Q: The target is the bacterial putative metal-dependent hydrolase BEH_09235.

Target sequence: MERRYPIGTFVKPSTFTQEDKKSYIDEIKNLPERLTKAVESLEERALDKAYRDGGWTIRQVVHHVADSHMNSFIRFKLALTEENPTIRPYDEGKWAELPDYKADVHESLLLLQALHRRWVTLLERMTEEDYGRTFRHPETEETLTLYEALALYAWHGNHHLAHVNIVGEK

Starting minibinder: GKPIRDYPVEELLALARSRAANGEPILAYANLYEYWVGALPRERTELRALYKEVRPLLTPEERKEGRERARAAEPGAVYDMIAQ

A: Every structure and binding effect described here is computed, not measured.

Q: The first step makes the binder substitutions R48→K and I82→R. How does it fare?

A: Predicted affinity falls sharply, so the starting design remains the incumbent. Binder R48 forms salt bridges with target E92 and E139, while I82, in helix 5, nestles among target H137, T140, E142, L144 and L152. A long, charged arginine may suit that partly hydrophobic site poorly, but the variant has no reliable modelled placement, and neither substitution can be blamed alone.

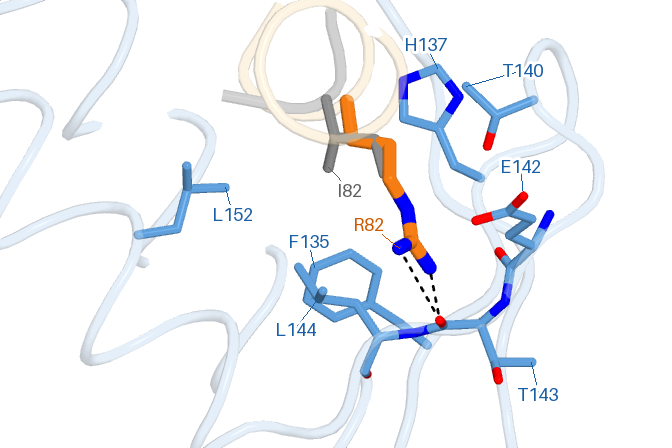
Binder I82→R, with the old side chain gray, the new one orange, and target residues including H137, L144 and L152 blue. The close-ups each come from a single predicted structure, whose polar contacts are dashed; some don't hold up in repeat predictions, and the text doesn't count them.

Q: What about Y79→I, in helix 5?

A: Predicted affinity is essentially unchanged, and the incumbent keeps Y79. Isoleucine gives up tyrosine's hydrogen bond to target K12 but still lies against F10, K12 and L144, which suggests that the bond adds little.

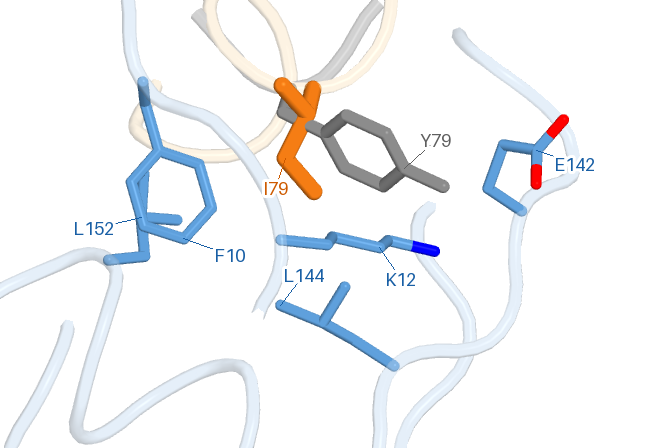
Binder Y79→I beside target F10, K12 and L144.

Q: How do Y29→R and T45→K do together?

A: The pair underperforms badly in silico and is dropped. Binder Y29 only grazes target E139 and E141, whereas T45, in helix 3, hydrogen-bonds to target D91 and touches K94. A lysine there might be crowded or repelled by K94, though no dependable complex emerges and the substitutions are not tested separately.

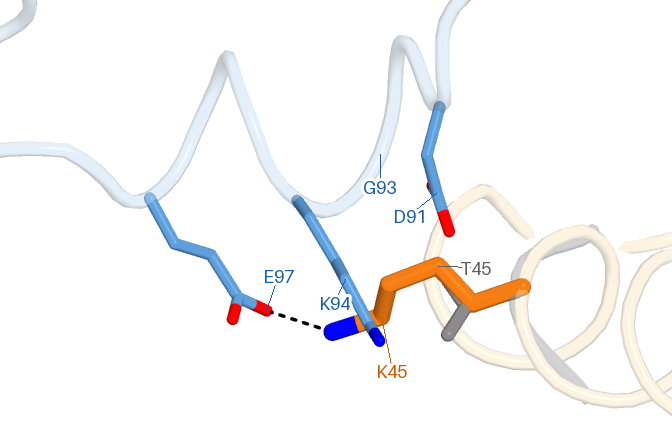
Binder T45→K near target D91, G93, K94 and E97.

Q: What does R67→V do in helix 4?

A: It performs on a par with the incumbent in silico and is not kept. Arginine forms salt bridges with target E141 and E142 and a hydrogen bond to the T140 backbone; valine retains only the contact with E141. Binder R63 and R71 also pair with these glutamates, so the charge at 67 may be dispensable.

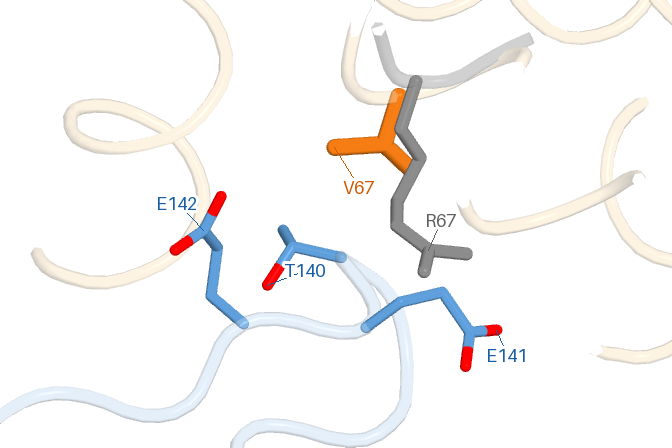
Binder R67→V alongside target T140, E141 and E142.

Q: And Y33→F, in helix 2?

A: This substitution is predicted to boost binding, and the variant becomes the incumbent. Removing the hydroxyl ends a hydrogen bond to the backbone of target E139, while the ring stays against T140. Elsewhere, binder R44 gains a salt bridge to target E92 and the M81 backbone bonds to target H137, although binder I82 and A83 lose some contacts. The hydroxyl may not repay the cost of shedding its water.

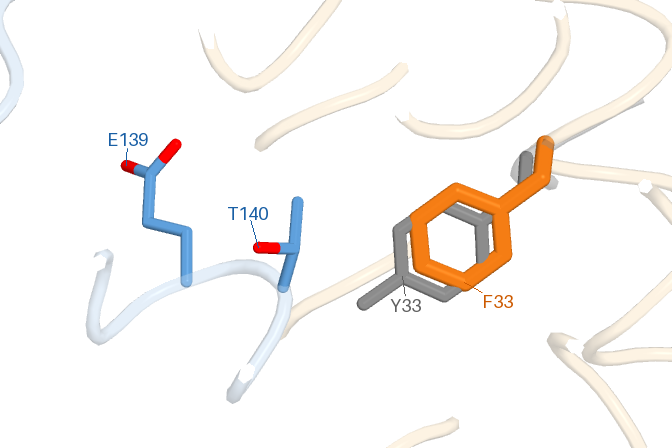
Binder Y33→F next to target E139 and T140.

Q: With F33 in place, what comes of Y51→I in helix 3?

A: Predicted affinity rises, and I51 joins the incumbent. Tyrosine leans on target E139 and hydrogen-bonds to its backbone, whereas isoleucine hardly reaches it. Binder R55 now bonds to that backbone instead, and W36 gains contact with target E92. Removing the bulky ring plausibly lets its neighbours settle against the target.

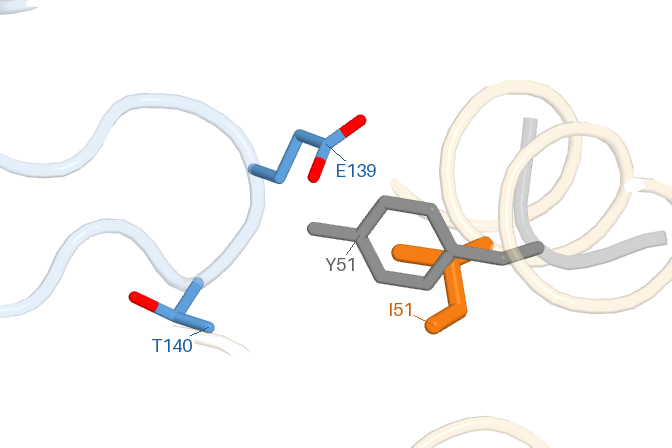
Binder Y51→I with target E139 and T140.

Q: The next step combines G38→P and A83→S. What happens?

A: The variant outperforms the incumbent in silico, and both substitutions carry forward. In the loop after helix 2, proline brushes target R4 and R52 as lightly as glycine does. In helix 5, serine keeps alanine's backbone hydrogen bonds to target S68 and Y153 and adds packing against Y153. This step alone cannot divide the credit.

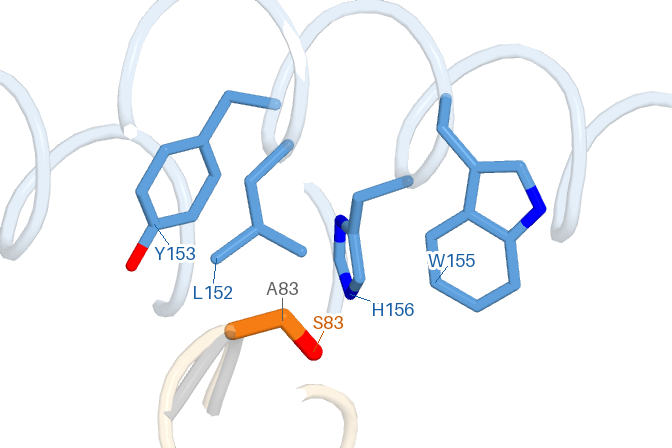
Binder A83→S among target L152, Y153, W155 and H156.

Q: What if S83→A restores the alanine while P38 stays?

A: Predicted affinity holds about level, and the incumbent retains S83. Alanine keeps its contact with target L152 and its backbone bond to Y153, but in this model misses S68 and H156. Since that costs little, the previous gain probably comes from P38. Its contacts do not explain why; proline may stiffen the loop in a useful shape.

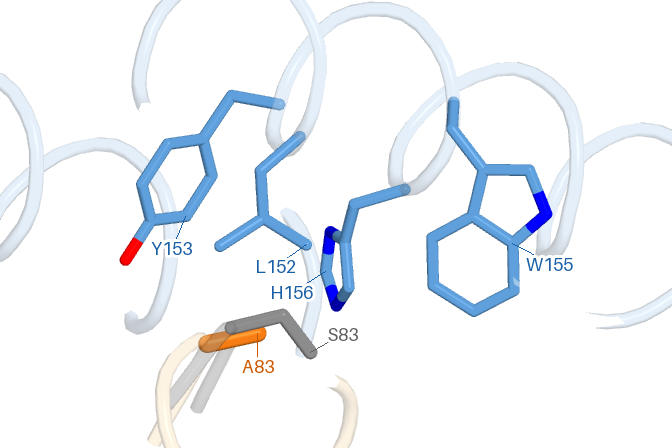
Binder S83→A facing target L152, Y153 and H156.

Q: How does I51→V compare?

A: It underperforms in silico, so I51 stays. Both side chains merely skim target E139, leaving direct contacts uninformative. Binder R55 loses a salt bridge to target E141, but that also happens harmlessly with S83→A. Isoleucine may simply fill this space better than either the smaller valine or the larger tyrosine.

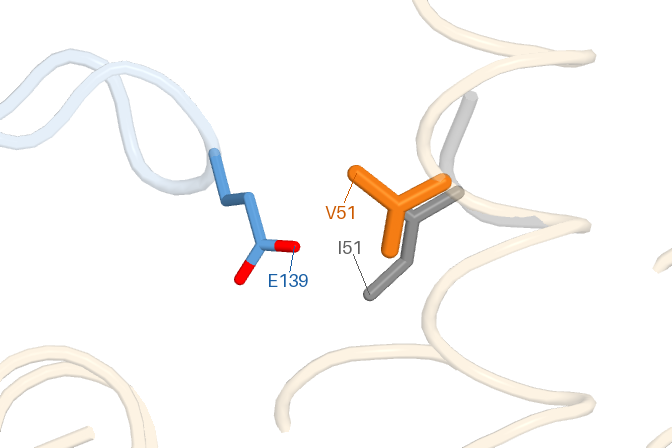
Binder I51→V near target E139.

Q: Back in helix 4, what is the effect of R67→G?

A: Predicted affinity falls, and the incumbent keeps R67. Glycine holds none of arginine's contacts with target T140, E141 and E142. Valine is tolerated here in the starting design, so lost charge is unlikely to be the whole reason. Glycine also removes the remaining packing and may loosen the helix.

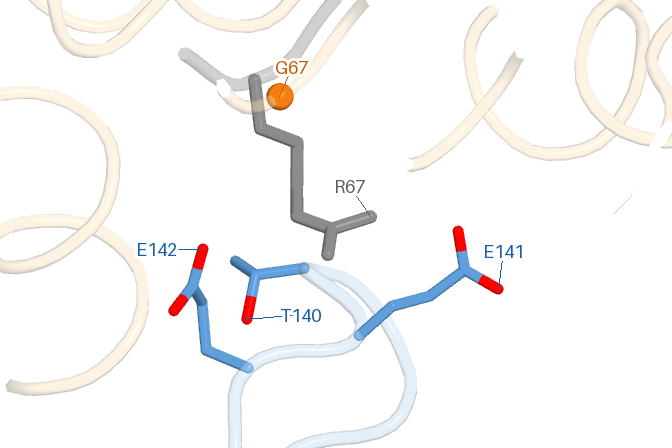
Binder R67→G opposite target T140, E141 and E142.

Q: What about F33→V together with Q84→G?

A: Together they are predicted to diminish binding, and neither is kept. Valine lacks the phenyl ring's steady contact with target T140. At the binder's C-terminus, glycine loses glutamine's contact with target E92, though its backbone bonds to R75. Both remove side-chain packing, and either could account for the decline.

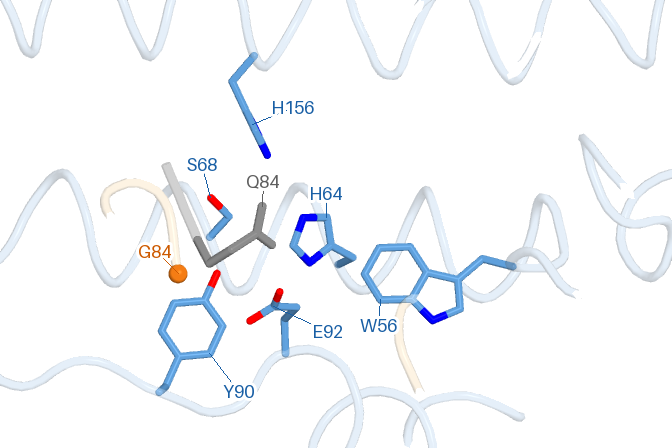
Binder Q84→G amid target residues including H64, Y90 and E92.

Q: And L40→Y with I82→V?

A: This pair underperforms the incumbent in silico and is set aside. Tyrosine at loop position 40 keeps the contact with target G54 and adds R52. Valine at 82 preserves the backbone bond to target R75 and most of the packing but no longer reaches E142. A less completely filled site is one possible cause, although the tyrosine cannot be ruled out.

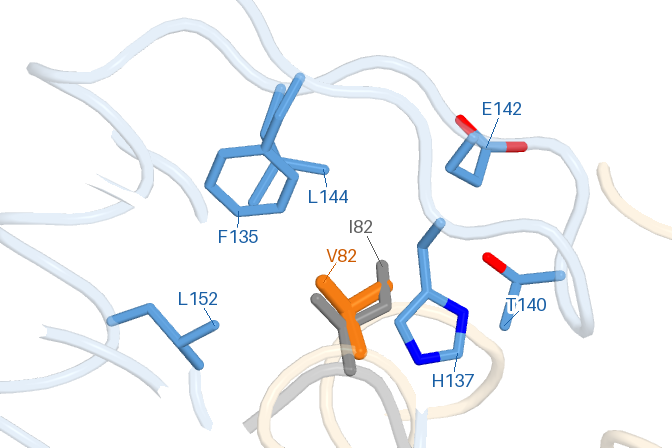
Binder I82→V surrounded by target F135, H137, T140, E142, L144 and L152.

Q: What follows from R42→K, in helix 3?

A: Predicted binding hardly shifts, and R42 remains. Arginine has only a glancing contact with target G54, and lysine an equally faint one with E97. Either long, positive side chain seems acceptable at this edge of the interface.

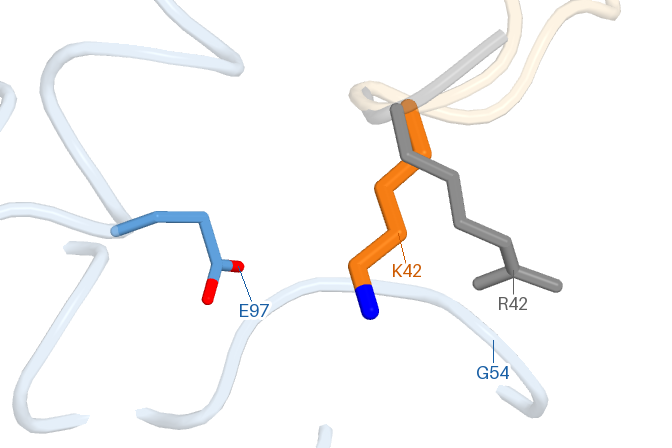
Binder R42→K with target G54 and E97.

Q: How does a step with T45→S and S83→A turn out?

A: It roughly matches the incumbent in silico and is not adopted. Serine at 45 keeps the hydrogen bond to target D91 while losing threonine's packing there. Alanine at 83 retains the backbone bonds to target S68 and Y153 in this model. A small hydroxyl side chain appears sufficient at 45, and 83 again accepts alanine.

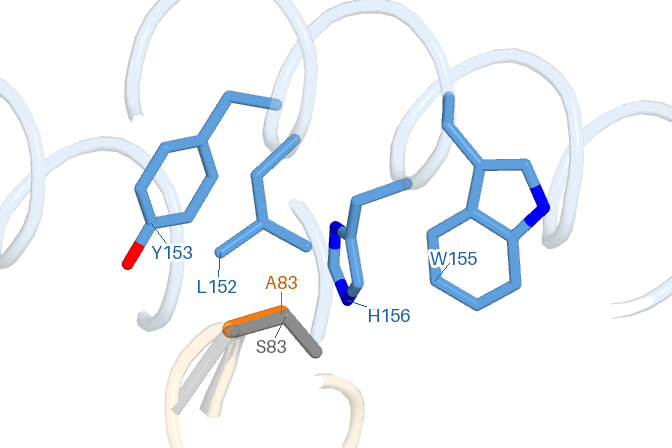
Binder S83→A beside target L152, Y153, W155 and H156.

Q: What does R48→L do, in helix 3?

A: Leucine is predicted to diminish binding, so R48 stays. It still touches target E139 but cannot make arginine's salt bridges to D91, E92 and E139 or its hydrogen bond to the Y90 backbone. Binder K52 and R55 pick up salt bridges to target E139, apparently without making up the difference, and binder S83 loses its backbone bonds. This acidic cluster seems to favor a positive group that can bond in several directions.

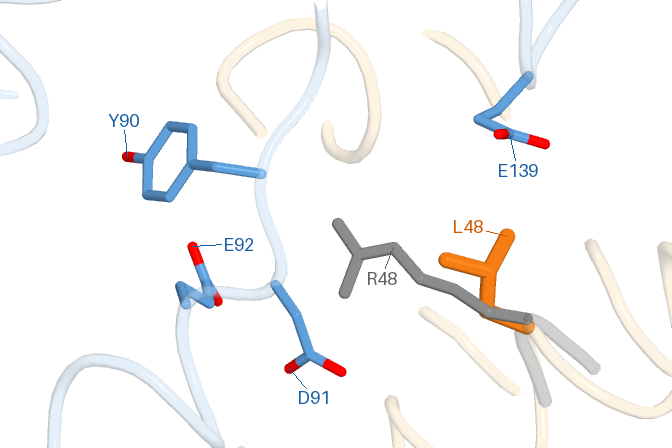
Binder R48→L facing target Y90, D91, E92 and E139.

Q: And A39→G, in the loop beside P38?

A: Predicted affinity falls, and the incumbent keeps A39. Alanine's backbone hydrogen-bonds to target R52, whereas glycine only brushes R4 and R52. Glycine has the same backbone groups, so its extra flexibility may be what lets the bond slip.

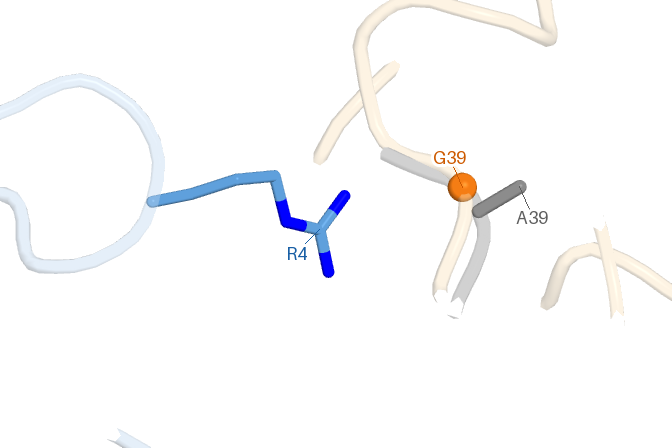
Binder A39→G near target R4.

Q: What is the result of R42→P with Q84→I?

A: The variant underperforms by a wide margin in silico, and the incumbent stands. Proline loses arginine's faint contact with target G54. Isoleucine at 84 keeps the contact with target E92, adds Y90, and makes backbone bonds to R75 and H137. Those richer contacts do not explain the fall, and this step cannot separate the substitutions.

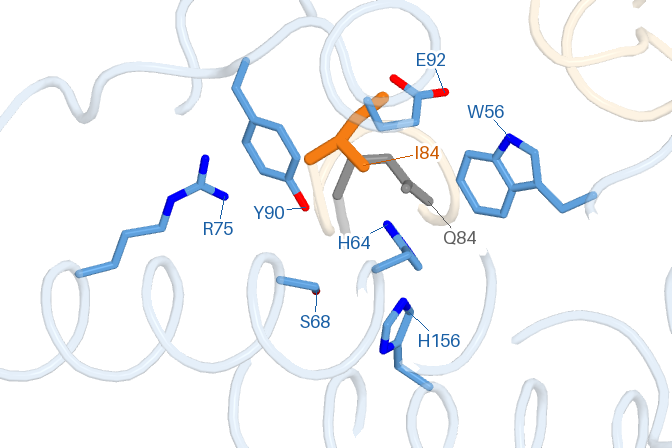
Binder Q84→I among target residues including H64, R75, Y90 and E92.

Q: And R42→P by itself?

A: Predicted affinity falls, though less steeply than with the pair, and R42 is retained. Little direct contact is lost at 42, but binder R48 and R55 lose their salt bridges to target D91 and E141, respectively. As lysine is tolerated, proline may alter the start of helix 3 or remove a helpful charge. The comparison suggests that Q84→I adds its own penalty, at least alongside P42.

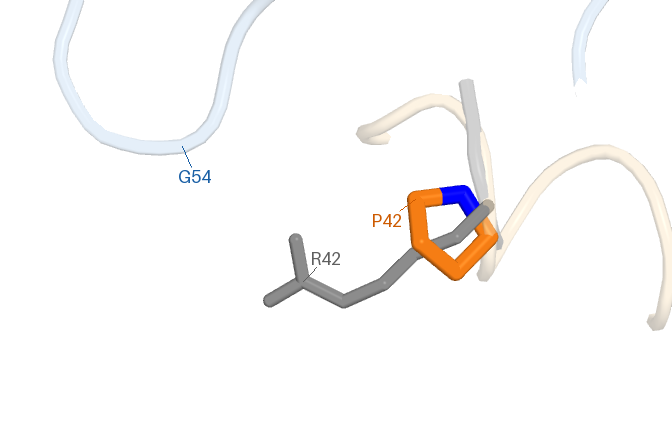
Binder R42→P near target G54.

Q: Which design comes out best overall?

A: The incumbent carrying Y33→F, G38→P, Y51→I and A83→S. It far outperforms the starting design in silico, and its interface is modelled with confidence.

Its sequence: GKPIRDYPVEELLALARSRAANGEPILAYANLFEYWVPALPRERTELRALIKEVRPLLTPEERKEGRERARAAEPGAVYDMISQ

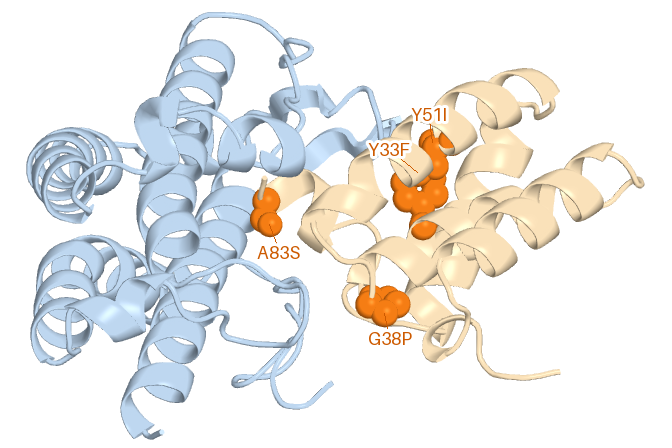
The whole final complex, with the target pale blue, the binder pale orange, and side chains that differ from the start as orange spheres.

Q: What does this target want from a binder?

A: The predictions favor arginines facing its acidic surface, notably binder R48 against target D91, E92 and E139. Binder R55, R63, R67 and R71 line target E141 and E142, although 67 tolerates valine in the starting design. Helix 5 supplies close packing and backbone hydrogen bonds, with tyrosine or isoleucine at 79, isoleucine at 82, and a small alanine or serine at 83, followed by the terminal glutamine.

Near target E139 and T140, they favor phenylalanine at binder position 33 and isoleucine at 51 over tyrosines, despite the lost hydrogen bonds. They also favor P38 and A39 in the binder's loop, arginine or lysine at 42, and threonine or serine at 45.

They argue against glycine at 39 or 67, proline at 42, leucine at 48, valine at 51 and probably isoleucine at 84. Other substitutions, including lysine at 45 or 48, valine at 33, and arginine or valine at 82, underperform in silico as parts of pairs, so the case against each is less certain.